# Tuning a nanobody against CheE

The target is the chemotaxis protein CheE from Brevundimonas, possibly a single domain of it.

Target sequence: MTADATPPRLRNVQTSLQRQMARPGGMPIADAVARAEEGLGEQRGRTLLVLQDKVDALNRLCADRPAGADGEVYALASALVDMSGFMEIPPFYAAAYSLCDAAHRMAAADAWSWPEVQVHARALSLILANDCQGGEAVDQMLAGLRAVAEQAVHPG

The site is mostly helical. Target Tyr93, Ala94 and Tyr97 offer a largely nonpolar surface, with charged residues such as Asp82, Glu88, Asp101 and Arg146 around it.

Starting nanobody: QVQLQESGGGLVQAGGSLRLSCTTSGFSFRIGIISWFRQAPGEEREFVGAIDEWFGRTDYADSVKGRFTISRDNAKNTFYLQMNSLKTEDTAVYYCAKTLIPRPFYREPTKYYWGQGTQVTVSS

Folding the sequences together gives this model.
Amino acid sequence: MTADATPPRLRNVQTSLQRQMARPGGMPIADAVARAEEGLGEQRGRTLLVLQDKVDALNRLCADRPAGADGEVYALASALVDMSGFMEIPPFYAAAYSLCDAAHRMAAADAWSWPEVQVHARALSLILANDCQGGEAVDQMLAGLRAVAEQAVHPG
Amino acid sequence: QVQLQESGGGLVQAGGSLRLSCTTSGFSFRIGIISWFRQAPGEEREFVGAIDEWFGRTDYADSVKGRFTISRDNAKNTFYLQMNSLKTEDTAVYYCAKTLIPRPFYREPTKYYWGQGTQVTVSS
Repeated sequence: MTADATPPRLRNVQTSLQRQMARPGGMPIADAVARAEEGLGEQRGRTLLVLQDKVDALNRLCADRPAGADGEVYALASALVDMSGFMEIPPFYAAAYSLCDAAHRMAAADAWSWPEVQVHARALSLILANDCQGGEAVDQMLAGLRAVAEQAVHPG
Repeated sequence: QVQLQESGGGLVQAGGSLRLSCTTSGFSFRIGIISWFRQAPGEEREFVGAIDEWFGRTDYADSVKGRFTISRDNAKNTFYLQMNSLKTEDTAVYYCAKTLIPRPFYREPTKYYWGQGTQVTVSS
């Protein structure tokens, strides 16, 4: 029974204190685990900020719509693919992959579409806002991006 | 640890058929381009065909178009190259490969993860 747990805390005081002081090693295991989790969380947060900066750049291109921006869009999309593939964040990676395909396809066909780029930028923004988590809404966005690509003219 | 492993190679007579398999493991996503390349002795690796895992689109070299077909079994993480109407000039080591980026140069043998290769020999 756990009656001893109370005399403790009272109770026992002596038993309770003895357990606390009998920790193995220097740092308690729980503290070591918490530090590891904090470090991973900080690295993830820094990387998500870099992804956000690149998506912000992509959104600025969509707002300005400069001539001959296909190279810039493709460079941003490629960087987003490389970073997200390394982070193992599948929904973001899929949207970035789709943007790479769209940018290349539209440039090759001389049929550049800022609305199509903007749809990808919006999807990337929404996925980041959802902490790159999957889910039904994210699945629907990705299905929409795939459908747009499937309906596009595919010339060489 | 990423890995691609080919199987199904062998000896076949001209006009015959053969199906190669490529099993993938260690990749976090089913997104990328799976390609088949082949290499005859003394020659460079030659693009045979590819399938985009995300969009499902296929592409084939002119020399095999209409004779070779790429398909997949998602439950097994396996891709197939069905080779029909084989010719002696199809004799080569066939490699399965994957790249994670939908680049315009997926027909070039750069930036791929490679399998070990499987020998296909077509006798007249």

Numbering runs sequentially along each chain, without an antibody scheme. Each mutant is made from, and compared with, the best design so far, called the working design. All structures and binding effects here are computed, and only experiments could confirm them.

## F29H/P104N

Q: What happens when polar residues replace Phe29 in CDR1 and Pro104 in CDR3?

A: Predicted affinity is about unchanged, and neither edit is kept. His29 retains the phenylalanine's packing on target Pro90 and Tyr93 and hydrogen-bonds to the backbone of target Gly85 and Met87. Asn104 stays against target His104, adding a backbone hydrogen bond as the pose shifts. The cost of taking polar groups out of water may offset the new bonds.

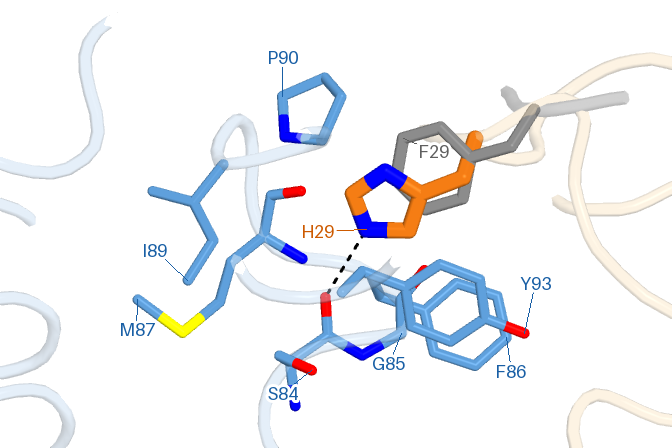
F29H, with the old side chain gray, the new one orange, and target residues including Gly85, Met87, Pro90 and Tyr93 blue. Dashes in these pictures mark polar contacts in a single prediction; only those that persist from model to model count as bonds in the text.

## W54K

Q: How does lysine compare with Trp54 in CDR2?

A: It brings a large predicted loss and is dropped. The tryptophan lies against target Ala94, Tyr97, Leu142 and Arg146, whereas the mutant cannot be placed reliably. Lysine probably covers this patch poorly, and would put positive charge near the arginine.

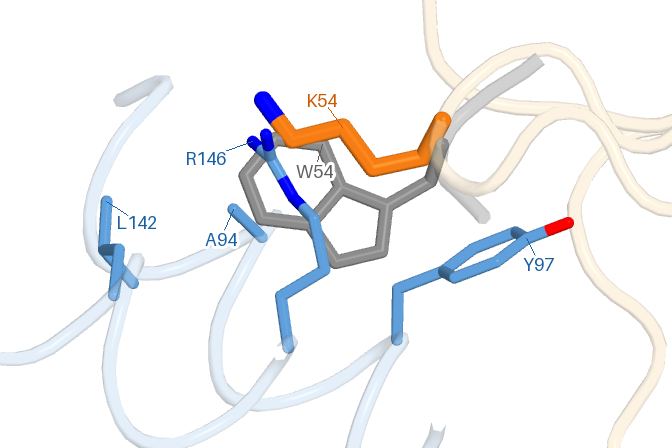
W54K laid onto the earlier pose, with target Ala94, Tyr97, Leu142 and Arg146.

## P104T

Q: What does threonine do in place of binder Pro104?

A: The modelled interaction is about as strong, so proline stays. Its ring rests on target His104, while threonine only grazes target Tyr74 and His104. That packing seems to contribute little.

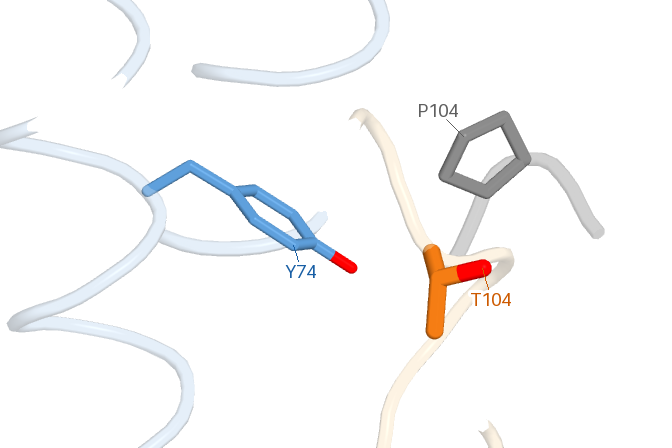
P104T near target Tyr74, with the old binder laid onto the new pose.

## D52E

Q: What follows from lengthening Asp52 in CDR2 by one carbon?

A: Predicted affinity falls sharply, and aspartate remains. It touches and hydrogen-bonds to target Tyr97; glutamate yields no dependable pose. Since the charge is the same, reach and geometry probably matter.

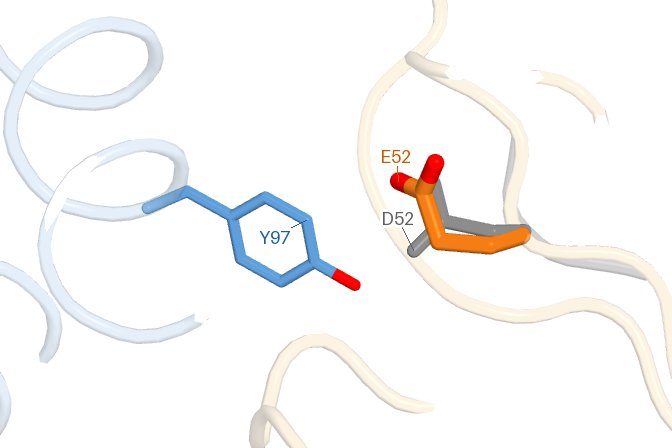
D52E beside target Tyr97.

## I31D

Q: How does an acid fare in place of Ile31 in CDR1?

A: The edit is predicted to destabilize the complex greatly and is discarded. Isoleucine nestles among target Tyr93, Ala94 and Tyr97, where burying a charge would likely be costly. The mutant's placement is uncertain.

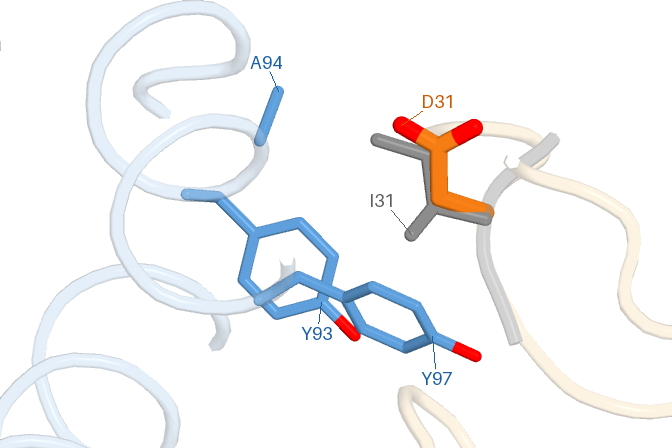
I31D laid onto the earlier pose, with target Tyr93, Ala94 and Tyr97.

## R57K

Q: What if lysine supplies the positive charge of Arg57 in CDR2?

A: The modelled interaction gets much weaker, so arginine stays. It forms a salt bridge with target Asp101, and no trustworthy pose emerges with lysine. Arginine's longer reach and flat, hydrogen-bonding tip may be needed.

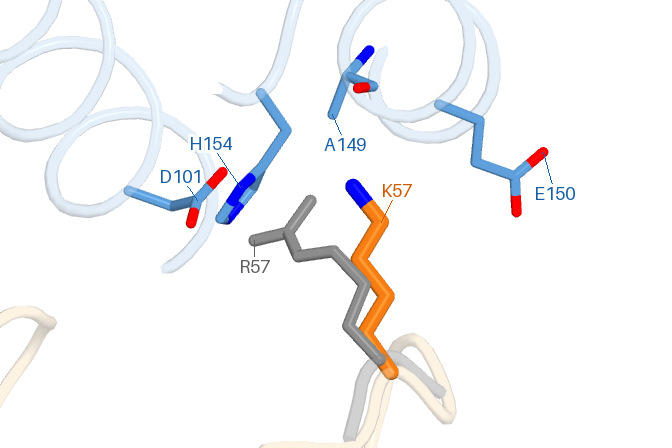
R57K laid onto the earlier pose, with target Asp101, Ala149, Glu150 and His154.

## P102I

Q: What comes of exchanging Pro102 in CDR3 for isoleucine?

A: The result is a predicted loss, and proline is retained. Proline meets target Tyr97 and Cys100, but isoleucine meets only the tyrosine. The pose shifts, and binder Pro104 leaves target His104, suggesting that the rigid ring of Pro102 helps shape the loop.

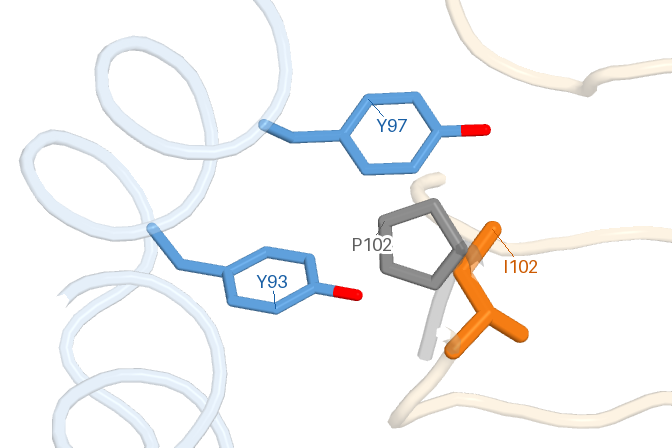
P102I near target Tyr93 and Tyr97, with the old binder laid onto the new pose.

## I33V

Q: What is the effect of trimming Ile33 in CDR1 to valine?

A: Predicted affinity rises, and I33V enters the working design. Either side chain merely brushes target Tyr97, but the pose shifts and binder Leu100 and Tyr113 now reach target Phe86. The benefit looks indirect, with the smaller residue perhaps letting the loops settle differently.

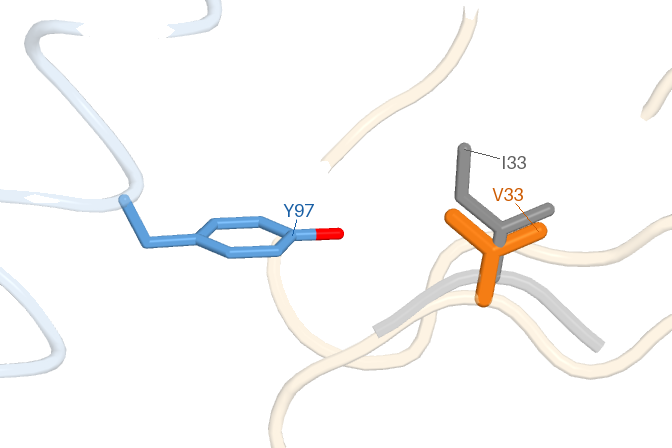
I33V beside target Tyr97.

## W54F

Q: How does a smaller aromatic residue compare with binder Trp54?

A: Predicted affinity falls steeply, and tryptophan stays. Phenylalanine keeps target Tyr97 and Arg146 but misses Ala94 and Leu142. Elsewhere, binder Leu100 gains contact with target Tyr93 and binder Phe29 loses target Gly85. A single ring seems to fill the patch less well.

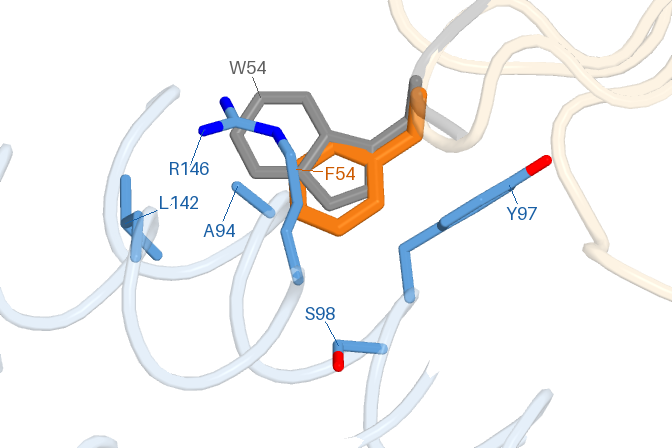
W54F among target Ala94, Tyr97, Ser98, Leu142 and Arg146.

## D52G

Q: What happens when binder Asp52 becomes glycine?

A: A large predicted loss rules the edit out. Glycine has no side chain to hydrogen-bond with target Tyr97, and the mutant has no reliable pose. Together with D52E, this suggests a need for a precisely placed acceptor.

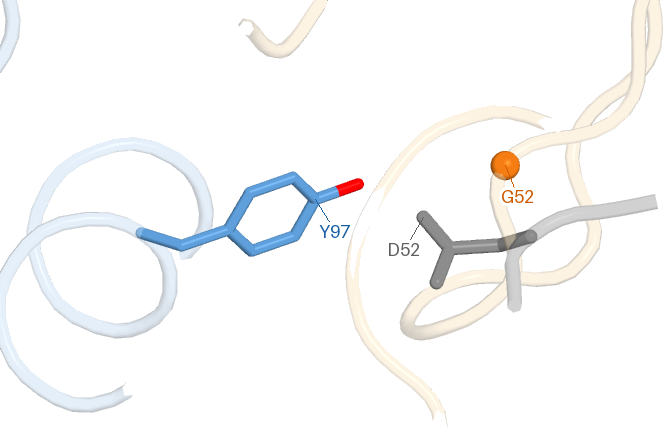
D52G beside target Tyr97.

## Y106A/K111G

Q: What does shrinking Tyr106 and Lys111 in CDR3 do?

A: The modelled interaction gets weaker, and both edits are dropped. Neither position touches the target steadily before or after, so their own contacts offer no explanation. The pose shifts and binder Tyr113 leaves target Phe86, possibly through a change in loop shape.

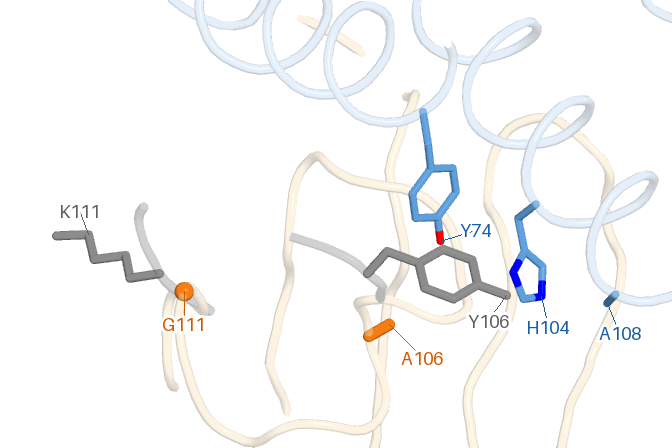
Y106A/K111G with target Tyr74, His104 and Ala108.

## I101V

Q: How does valine compare with Ile101 in CDR3?

A: Predicted affinity holds roughly level, leaving the working design as it is. The side chain trades contact with target Cys100 for target Val81, apparently an even exchange of nonpolar packing.

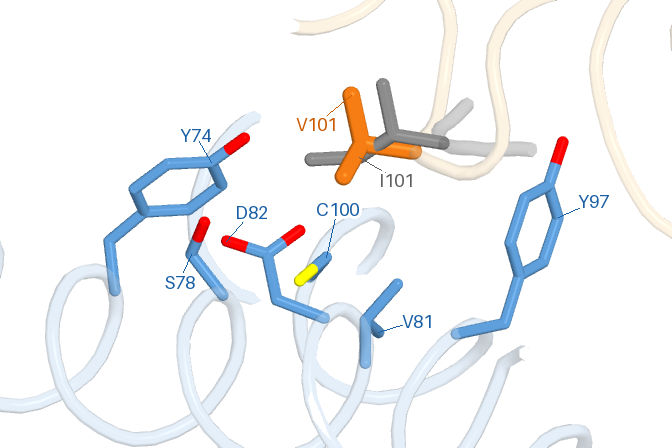
I101V with target residues including Val81 and Cys100.

## G32K/F55S

Q: What results from enlarging Gly32 in CDR1 while shrinking Phe55 in CDR2?

A: The pair is predicted to destabilize the complex and is set aside. Lys32 lacks glycine's backbone hydrogen bond to target Tyr97. Phe55 spans target Tyr97, Ser98, Asp101, Arg146 and Ala149, of which serine keeps only Ala149. In the shifted pose, binder Phe29 and Arg30 gain contacts while Ile31, Trp54 and Leu100 lose some. Either edit, or both, could be responsible.

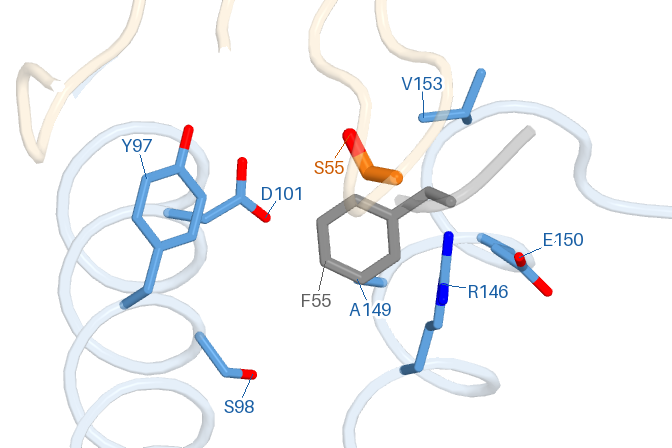
F55S with target residues including Tyr97, Asp101, Arg146 and Ala149.

## I31Y

Q: What if binder Ile31 becomes tyrosine?

A: The modelled interaction gets far weaker, so isoleucine remains. Tyrosine holds on to target Tyr93 but gives up Ala94 and Tyr97. Binder Phe55 also loses target Arg146, and binder Tyr113 loses target Phe86. The ring is probably too bulky to sit where isoleucine does.

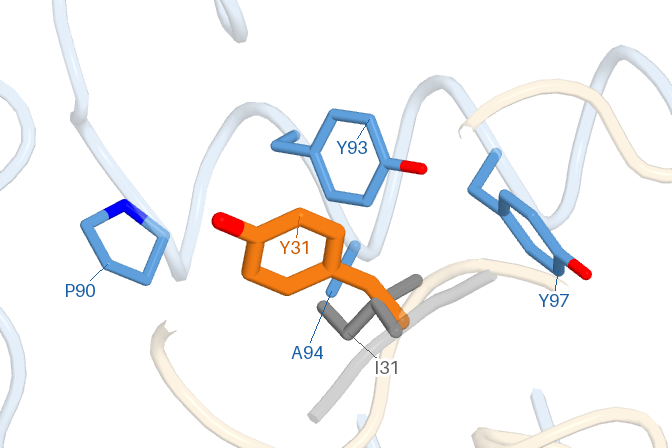
I31Y with target Pro90, Tyr93, Ala94 and Tyr97.

## I101L

Q: What changes when binder Ile101 becomes its isomer, leucine?

A: There is a predicted gain, and I101L joins I33V in the working design. Contact moves from target Cys100 to target Ser78 and Val81, while binder Leu100 settles against target Tyr93. Branching farther from the backbone may suit this stretch of helix.

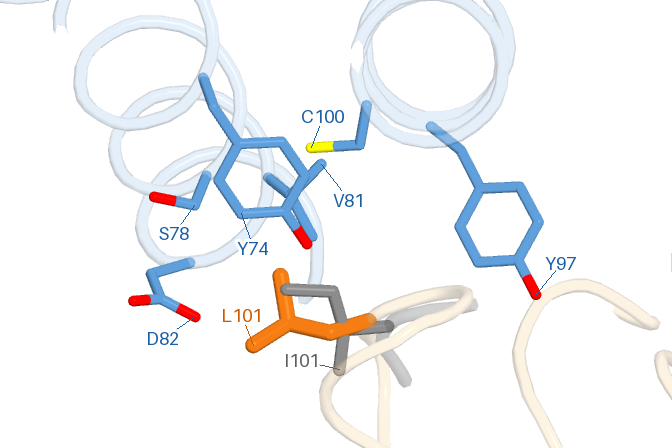
I101L with target residues including Ser78, Val81 and Cys100.

## W54F with Leu101 present

Q: How does phenylalanine at binder position 54 fare in this background?

A: Predicted affinity falls, though less than before, and tryptophan is kept. Both rings contact target Ala94, Tyr97 and Arg146, but binder Leu101 loses target Ser78. The local contacts leave the loss unexplained, although tryptophan may cover the same partners more fully.

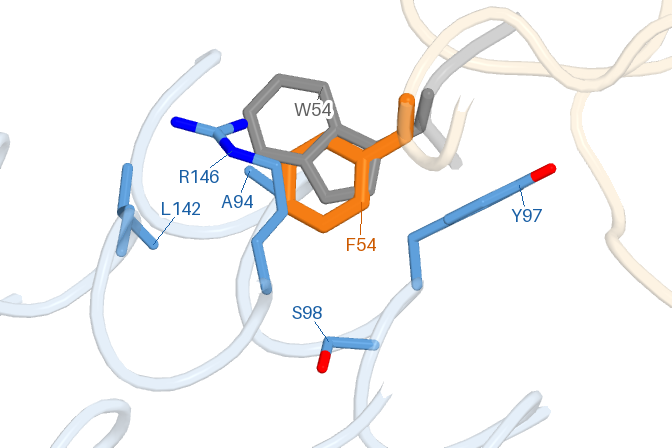
W54F with target Ala94, Tyr97, Ser98, Leu142 and Arg146.

## I31M

Q: How does unbranched methionine compare with binder Ile31?

A: It gives a predicted loss and is not adopted. Packing on target Tyr93, Ala94 and Tyr97 persists, but the working design's backbone hydrogen bond from this position to Tyr93 disappears. Target Ser98 switches from binder Phe55 to Trp54, and binder Leu100 leaves target Phe86. Isoleucine's compact shape seems to matter alongside its hydrophobicity.

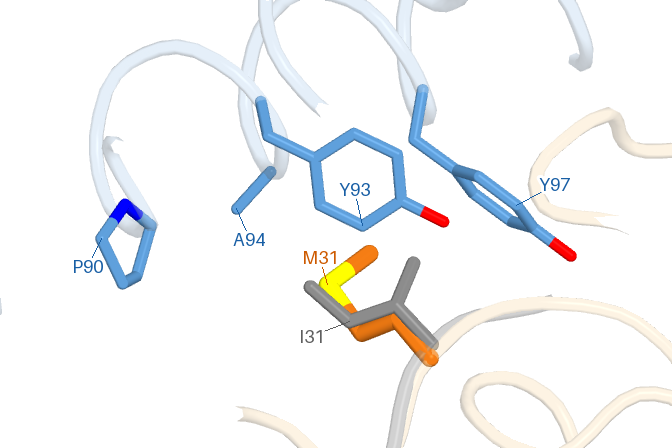
I31M with target Pro90, Tyr93, Ala94 and Tyr97.

## L101R/Y113K

Q: What happens when positive charges replace Leu101 and Tyr113 in CDR3?

A: The pair is predicted to stabilize the complex, and both edits are kept. Arg101 preserves leucine's packing on target Ser78 and Val81 and forms a salt bridge with target Asp82, which loses its bridge to binder Lys111. Lys113 makes no lasting contact, whereas tyrosine lies on target Phe86. Binder Ile31 gains target Pro90 but loses its backbone bond to target Tyr93. Arginine's nonpolar stem and charged tip plausibly explain the gain, though neither edit is tested alone.

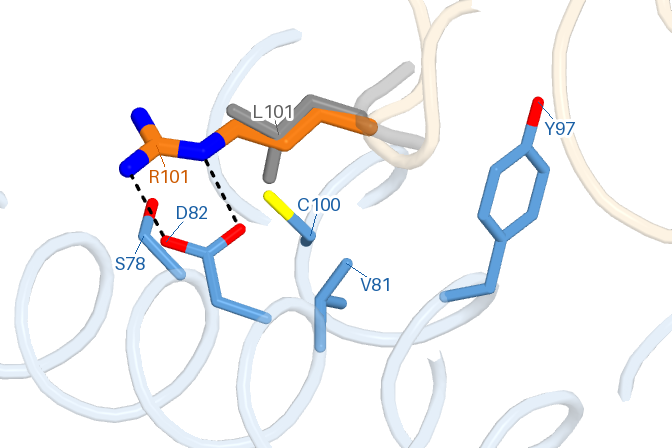
L101R with target residues including Ser78, Val81 and Asp82.

## I33V/I101R/Y113K and what CheE favors

The best design overall carries these three edits, and its predicted affinity is far above that of the start, with a confidently modelled interface.

Final nanobody: QVQLQESGGGLVQAGGSLRLSCTTSGFSFRIGVISWFRQAPGEEREFVGAIDEWFGRTDYADSVKGRFTISRDNAKNTFYLQMNSLKTEDTAVYYCAKTLRPRPFYREPTKYKWGQGTQVTVSS

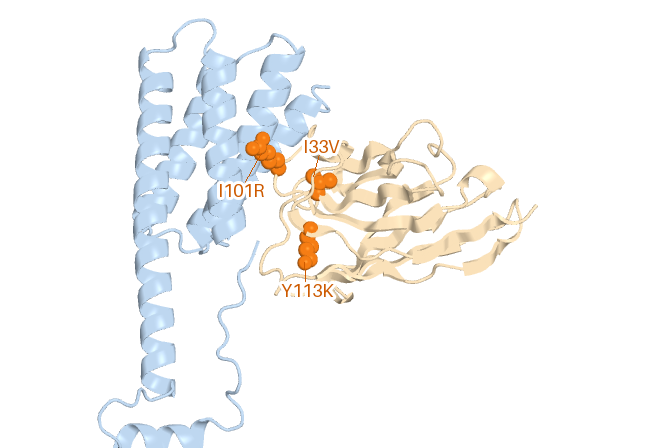
The whole final complex, with the target pale blue, the binder pale orange and side chains that differ from the start as orange spheres.

The predictions favor a close fit around target Tyr93 and Tyr97. On the binder, that means compact, nonpolar Ile31, a short hydrogen-bond acceptor in Asp52, a broad aromatic in Trp54 and rigid Pro102, with Arg57 pairing with target Asp101. Binder Gly32 and Phe55 also look worth preserving, as do Tyr106 and Lys111, though each pair is only tested jointly.

Predicted gains lie beside this core: a smaller valine at binder position 33, and a side chain at 101 that reaches target Ser78 and Val81. The best of those tried is arginine, accompanied by Lys113, which puts Arg101 within reach of target Asp82. Binder position 104 appears to tolerate small polar residues. The predictions argue against an acid, a ring or a flexible chain at binder position 31, and against even conservative replacements at 52, 54 and 57.